Mutations in a minibinder against a DUF1573 domain protein

The target is a DUF1573 domain-containing protein from Bacteroidota, possibly a single domain of it. The site is a patch of β-strands and their flanking loops, and the binder is a helical miniprotein of 73 residues.

Target sequence: MKKILFFLLAVTFGFVAQAQNKAEIKFVTEEIDYGTIKQGADGLRVFEFKNTGKAPLVISGAASSCGCTVPSYPKDPIAPGATGKIEVKYDTQRVGAIAKTILVTSNATDTPSIALRIKGKVEANN

Starting binder: SKEMFLAQANTVFRIIIAVLELRPNDKKVREAAARLNKRIIAIMLKVLDDDTALEEGERVLKESVIKILGPLN

A model of the two together, with the target as the first chain:
Amino acid sequence: MKKILFFLLAVTFGFVAQAQNKAEIKFVTEEIDYGTIKQGADGLRVFEFKNTGKAPLVISGAASSCGCTVPSYPKDPIAPGATGKIEVKYDTQRVGAIAKTILVTSNATDTPSIALRIKGKVEANN
Amino acid sequence: SKEMFLAQANTVFRIIIAVLELRPNDKKVREAAARLNKRIIAIMLKVLDDDTALEEGERVLKESVIKILGPLN
């Protein structure tokens, strides 16, 4: 057990010694639940992230499969250690289930793409 | 599985990035990378929202690798 842990640490040191300055992205959460909301309620939600790498992080896109879900992302580079936000606006005039993916793309070396999810339900006004 | 597909897609993105870095001034490589990125993003959204698209998604990933490596020859 301890020898395996030491071996794993030695292997990871070797990988780090070969690494260049890289951007990395880490989200506070990758899923947001709207819960049950009324038709026309506020559809804006925010995914917070941090550049956990050593190089500037550049978001190249944020996309969804449906015009009902409109993502936006910061266009300027995010410095190492700095935070940023992916804003997502869901069309809450759409009654029914919320179950959508937002695909965020960046220069993050390990995860050039990350899937964010929104879920919940919109109930009709009456 | 969707998790395995996402990992495979990220591997393909890393290959495209490596090819772009290998040929930074090659217009054909840049244009191919842009087309493939758009197609991969579209199929990822389809697969992640709809399990029935997994075989199509895997085919698109394999084709994308072939197409990005073609301009290197």

At the outset, the binder's first helix lies against target D110, P112 and S113, while its second crosses target T101, L103 and T105 and reaches A63 to S65. All structures here are predictions, and every binding outcome is computed from them rather than measured. Each design is compared with the parent sequence, meaning the best one so far.

1. V19I+M44Y changes a helix 1 valine with no steady target contact and a helix 2 methionine resting on target L103. Predicted affinity increases, and both mutations enter the parent sequence. Y44 stays on L103, but the binder shifts: its F13 leaves target P112 for L103 and T105, its R14 moves a hydrogen bond from the backbone of target D110 to that of T109, and its N10 releases the backbone of target S113. The larger ring may drive this reseating, though the two mutations are not separated.

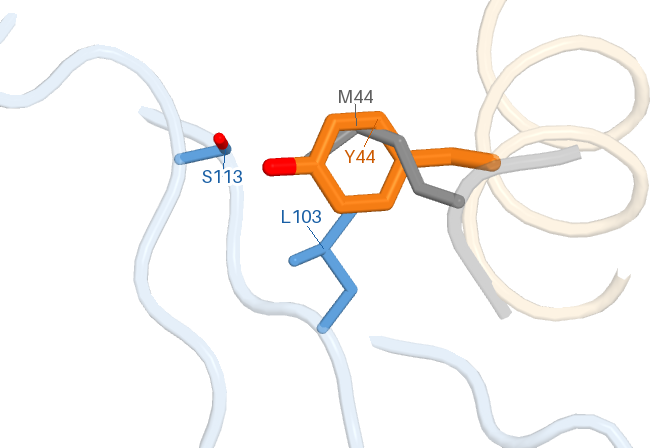
M44Y beside target L103 and S113, with the old side chain gray, the new one orange and target residues blue. Here and below, any dashes link polar atoms that lie close in one sampled model; the text follows the consensus of the predictions, so the two can differ.

2. Y44I replaces the tyrosine lying on target L103. Computed binding goes down sharply. I44 still touches L103, but binder N10, F13 and R14 return to their starting contacts, suggesting that the tyrosine holds the shifted pose.

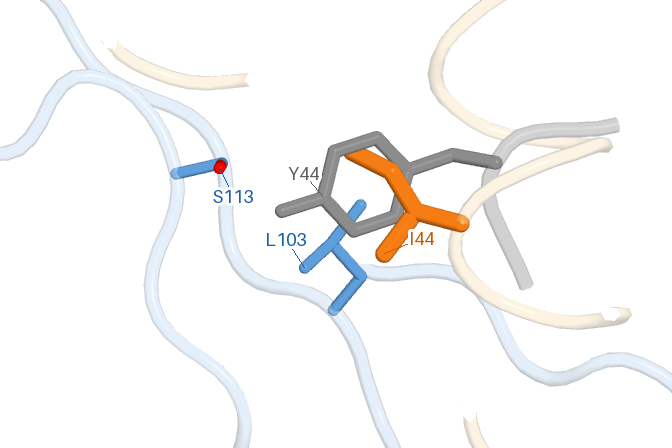
Y44I with target L103 and S113.

3. N37L removes a helix 2 amide that hydrogen-bonds to target T105. The modelled interaction gets much weaker, and the binder can no longer be placed reliably. Leucine is similar in size but cannot make that bond, which may be the cause.

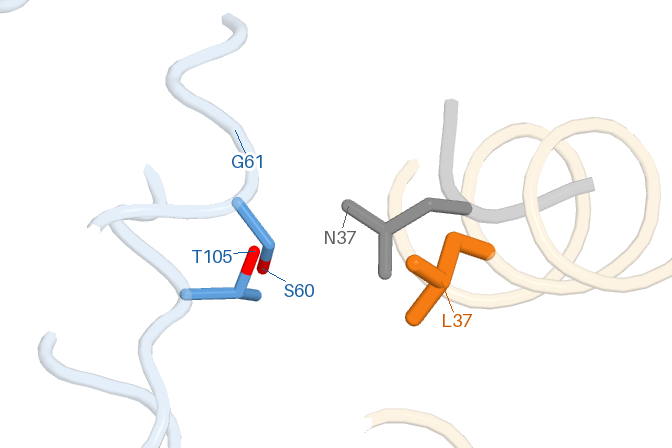
N37L near target S60, G61 and T105.

4. I17R+D51E alters a helix 1 isoleucine nestled against target S60, S106 and N107, plus a loop aspartate with no lasting contact. Predicted affinity decreases greatly. No dependable complex emerges, and either mutation could be responsible.

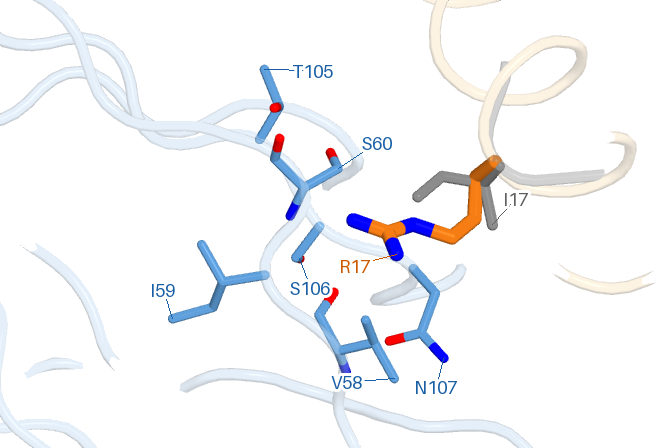
I17R overlaid on the parent's pose, with target V58 to S60 and T105 to N107.

5. I17R alone changes the same contact with target S60, S106 and N107. It is predicted to be very harmful, again leaving the docking uncertain, so the previous loss does not require D51E. A long, charged side chain probably fits poorly where this pose seats the isoleucine.

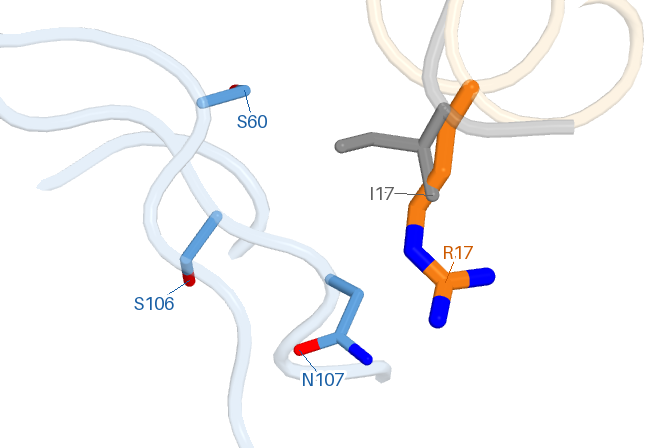
I17R overlaid on the parent's pose, beside target S60, S106 and N107.

6. N10H+I17K puts lysine in place of that isoleucine and replaces a helix 1 asparagine that touches target P112 and hydrogen-bonds to S113. Computed binding goes far down, with no trustworthy placement. Lysine may share arginine's difficulty here, although the histidine could also contribute.

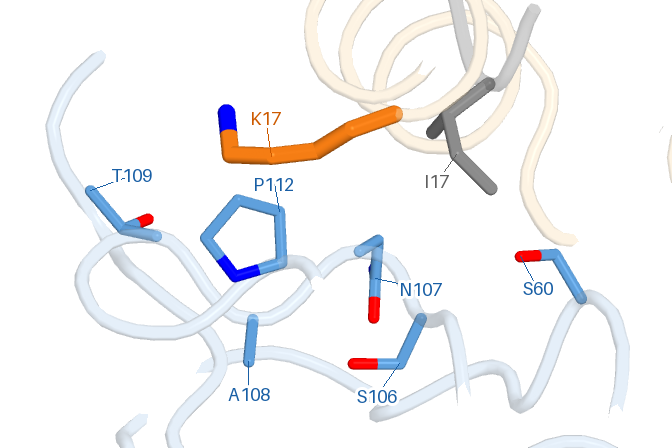
I17K with target S60, S106 to T109 and P112.

7. I17R+Y44I+D51E combines mutations at the isoleucine on target S60, S106 and N107, the tyrosine on target L103, and the free loop aspartate. The modelled interaction gets much stronger, and this becomes the parent sequence. R17 hydrogen-bonds to the backbone of target S106 and A108 and lies along N107. I44 touches target L103, E51 has no steady partner, and binder N10, F13 and R14 resume their starting contacts. Only Y44I separates this from design 4, so a mutation that hurts alone helps here. Probably losing the tyrosine restores a pose in which arginine can reach the loop's carbonyl oxygens. Any contribution from D51E is unresolved.

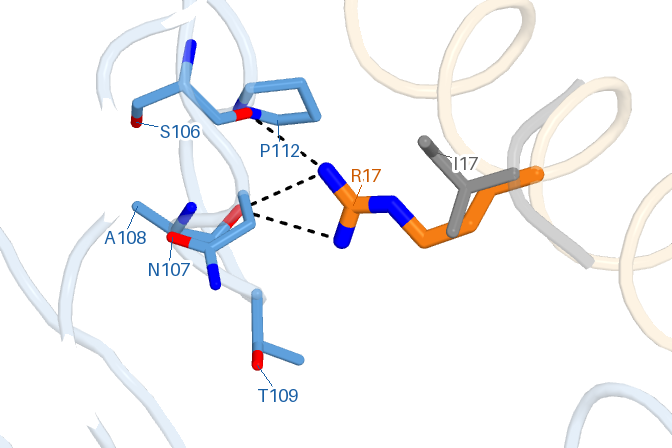
I17R with target S106 to T109 and P112, the old binder overlaid on the new pose.

8. K67E reverses a charge on helix 3, at a residue with no steady target contact. Predicted affinity is essentially unchanged, and the mutation is not kept. The glutamate finds no partner either.

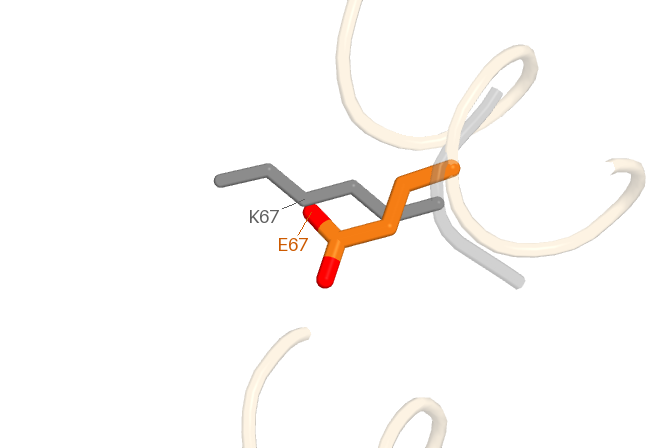
K67E, with no target residue close enough to draw.

9. R14P+L69M+N73D replaces the helix 1 arginine that bonds to the backbone of target D110 and leans on P112, along with two noncontacting residues near the binder's C-terminus. Computed binding goes down. P14 still meets target P112, but the D110 bond is gone, as is the bond from binder R17 to target A108. M69 only grazes target I4, and D73 stays free. Proline, which also strains helices, is the likeliest cause, though it is not tested alone.

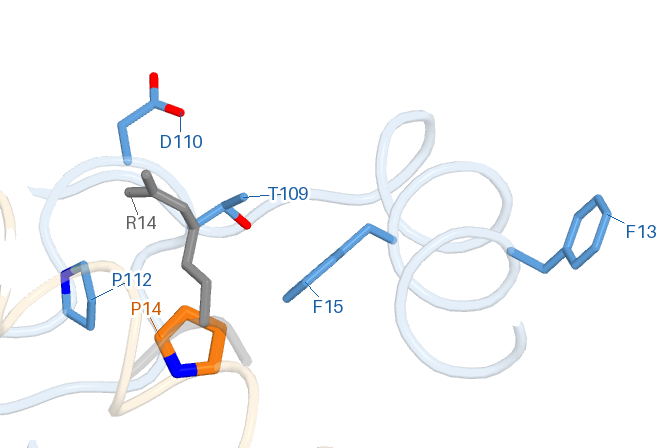
R14P with the target's T109, D110, P112, F13 and F15.

10. L45F+D49L changes two helix 2 residues. L45 sits among target A63, S64, S65, T101 and L103, while D49 hydrogen-bonds to target S65 and T101 and forms a salt bridge with R117. The pair is predicted to be very harmful, and no clear binding mode remains. The ring may be too bulky, and leucine cannot replace the carboxylate's polar bonds.

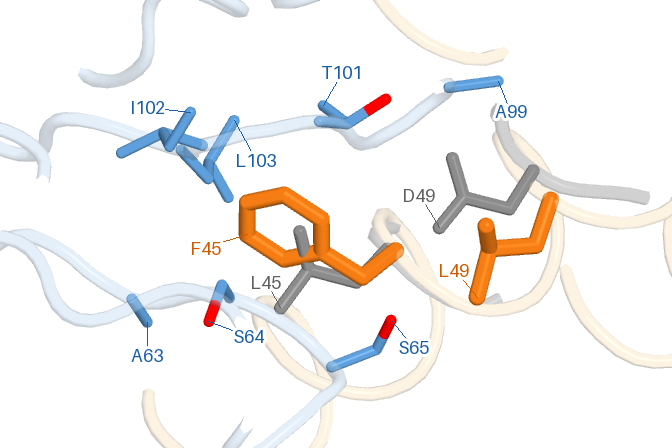
L45F+D49L overlaid on the parent's pose, with target A63 to S65, A99 and T101 to L103.

11. L45Q changes only the leucine between target A63 to S65, T101 and L103. Predicted affinity decreases steeply, and the binder's position becomes uncertain. Burying a polar amide in this spot is probably costly.

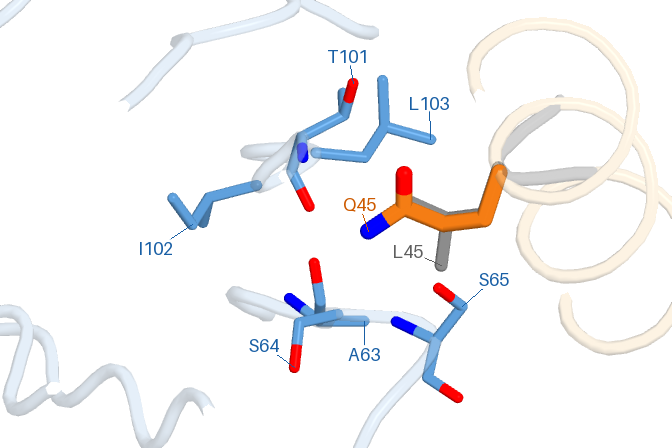
L45Q overlaid on the parent's pose, among target A63 to S65 and T101 to L103.

12. I41K puts a charge where helix 2 rests on target L103 and T105. The modelled interaction gets weaker. K41 keeps both contacts, and hydrogen bonds even appear from the binder's L48 backbone to target R117 and from its D49 to the target's T101 backbone. The contacts do not explain the loss; perhaps lysine covers this patch less well than a branched hydrocarbon.

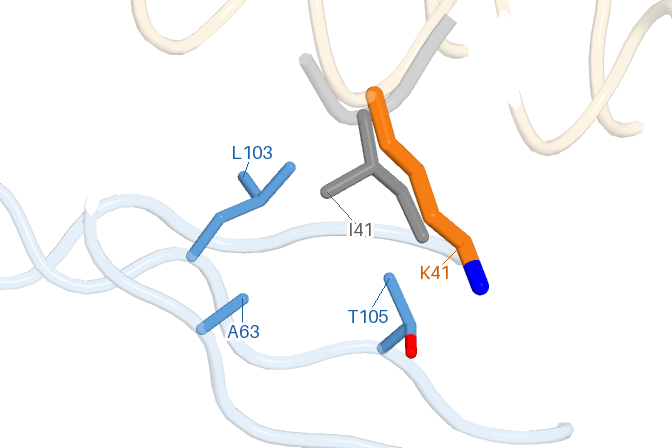
I41K with target A63, L103 and T105.

13. L45I swaps the leucine on target A63 to S65, T101 and L103 for its isomer. The mutation is predicted to be harmless, but is not carried forward. I45 retains all those neighbours except T101, whose backbone gains a bond from binder D49. A similarly sized aliphatic group seems sufficient.

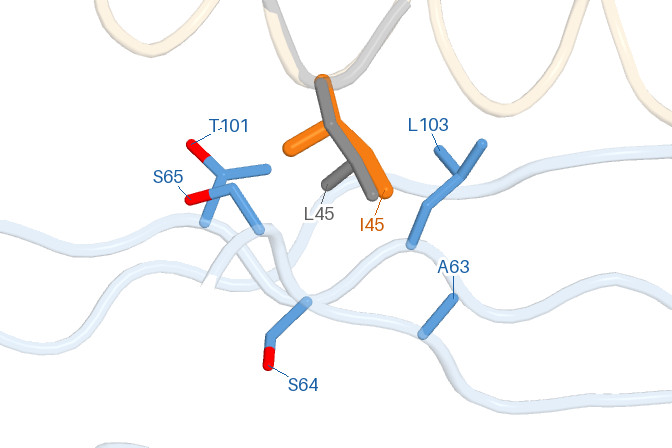
L45I among target A63 to S65, T101 and L103.

14. L69V shortens a helix 3 leucine that has no regular target partner. Computed binding stays about level, and the parent sequence stands. The valine likewise remains outside the interface.

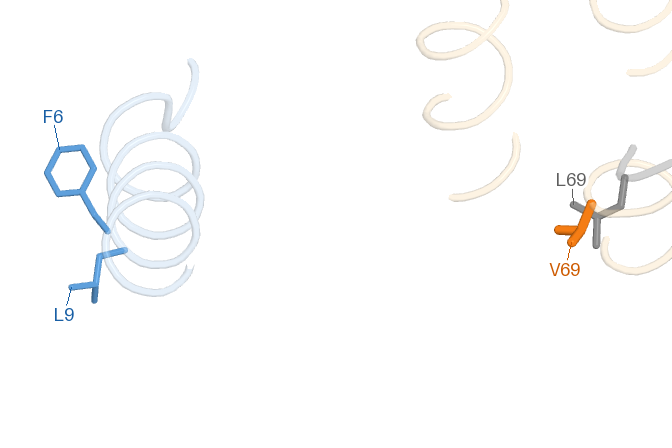
L69V with target F6 and L9.

15. L45R+D49Y replaces the leucine between target A63 and L103 and the aspartate bonded to target S65, T101 and R117. The modelled interaction gets far weaker, with no reliable docking. Crowding, a buried charge and the loss of the salt bridge are all plausible causes.

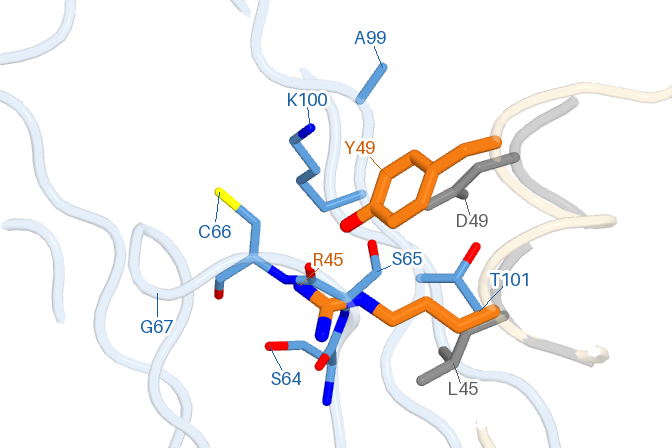
L45R+D49Y overlaid on the parent's pose, with target S64 to G67 and A99 to T101.

16. A53T changes an alanine in the loop after helix 2 that makes no steady target contact. It is predicted to be helpful and joins the parent sequence. T53 has no steady contact either, but binder D49 now presses against target K100 and bonds to the T101 backbone, and binder E51 bonds to target S65. The threonine may act indirectly, by adjusting the loop.

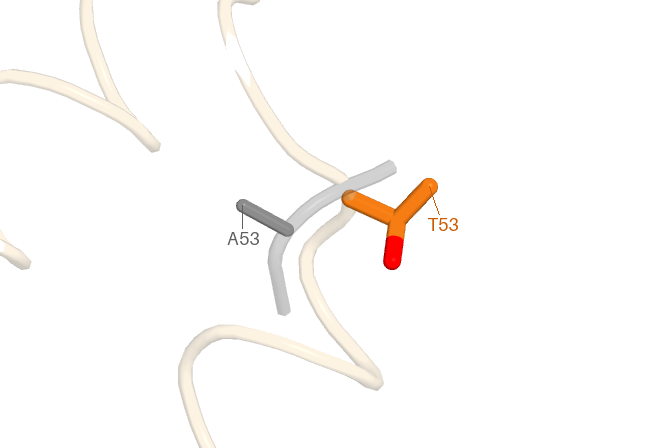
A53T, with no target residue near enough to draw.

17. R14M+D49P removes the arginine on target D110 and P112 and the aspartate engaging target S65, K100, T101 and R117. Predicted affinity decreases drastically, and the complex is poorly defined. Neither replacement offers side-chain hydrogen bonds, and proline may distort the end of helix 2, but their effects cannot be separated.

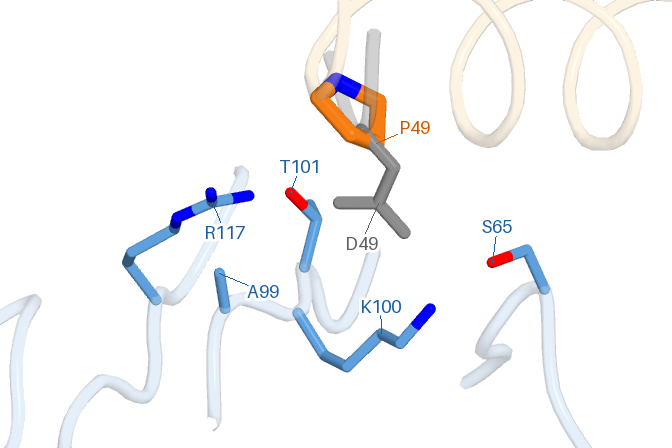
D49P overlaid on the parent's pose, with target S65, A99 to T101 and R117.

18. L6H replaces a helix 1 leucine that just brushes target L103, S113 and A115. The modelled interaction is about as strong as before, so leucine stays. H6 hydrogen-bonds to the backbone and side chain of target S113 and contacts I114 and A115. These gains may merely repay the cost of stripping water from histidine.

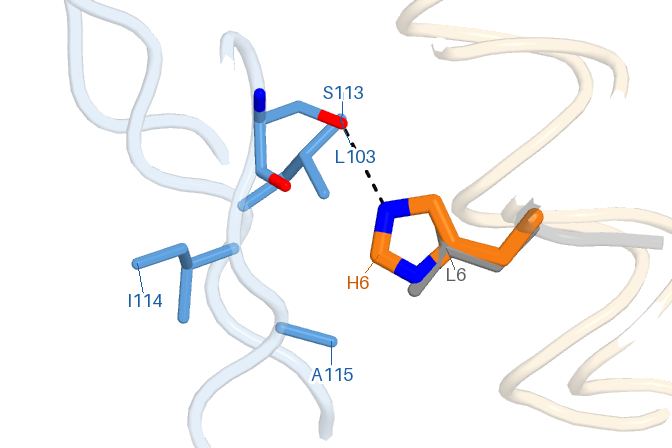
L6H with target L103 and S113 to A115.

19. L48H changes a helix 2 leucine that touches target T101 and bonds through its backbone to target R117. Computed binding holds steady, and the mutation is not adopted. H48 preserves both interactions, which suggests a tolerant position. A new contact between binder I15 and target L8 brings no evident benefit.

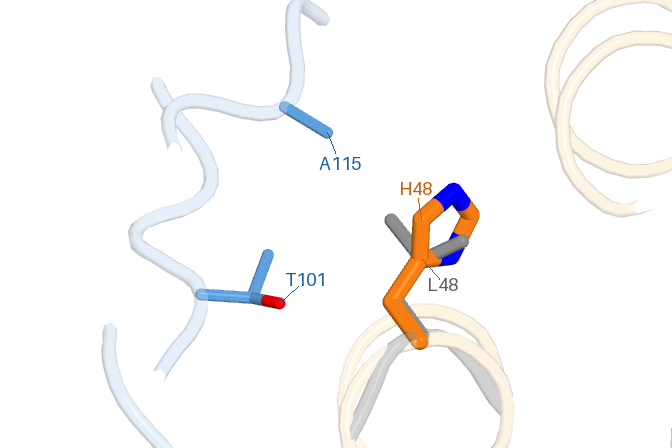
L48H with target T101 and A115, the old binder overlaid on the new pose.

The best overall is design 16, which carries I17R+V19I+M44I+D51E+A53T relative to the start. Its predicted affinity is far higher, and its interface is modelled with confidence.

Final binder: SKEMFLAQANTVFRIIRAILELRPNDKKVREAAARLNKRIIAIILKVLDDETTLEEGERVLKESVIKILGPLN

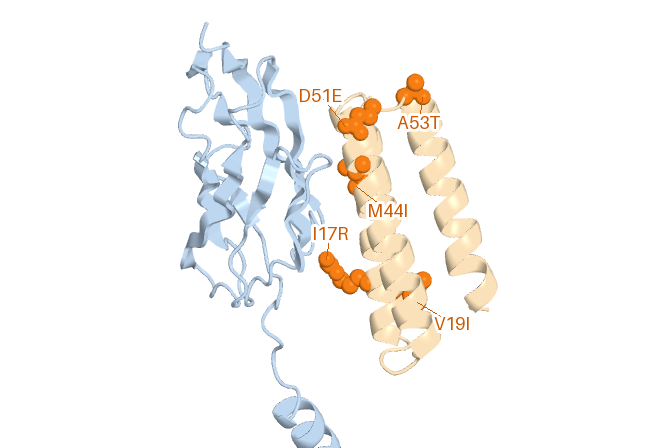
The final complex, with the target pale blue, the binder pale orange and side chains that differ from the start as orange spheres.

The predictions favor a binder with a nonpolar centre and hydrogen bonds on either side. On helix 2, I41, I44 and L45 cover the area around target L103, with leucine or isoleucine suiting position 45. Beside them, binder D49 engages target S65, T101 and R117, and binder E51 reaches S65 when threonine occupies position 53. On helix 1, N10, F13 and R14 hold the target stretch from D110 to S113, while R17 bonds to the backbone of target S106 and A108.

Binder positions 17 and 44 are best chosen together: arginine is favored alongside I44, in designs that also carry E51, and disfavored alongside Y44. The predictions argue against glutamine at 45, lysine at 41 and, at least in the Y44 background, leucine at 37. They also disfavor the combinations that put bulky residues at 45 and replace D49, or that introduce proline into a contacting helix. Binder positions 6, 48, 67 and 69 tolerate the single mutations tried, without predicted gain.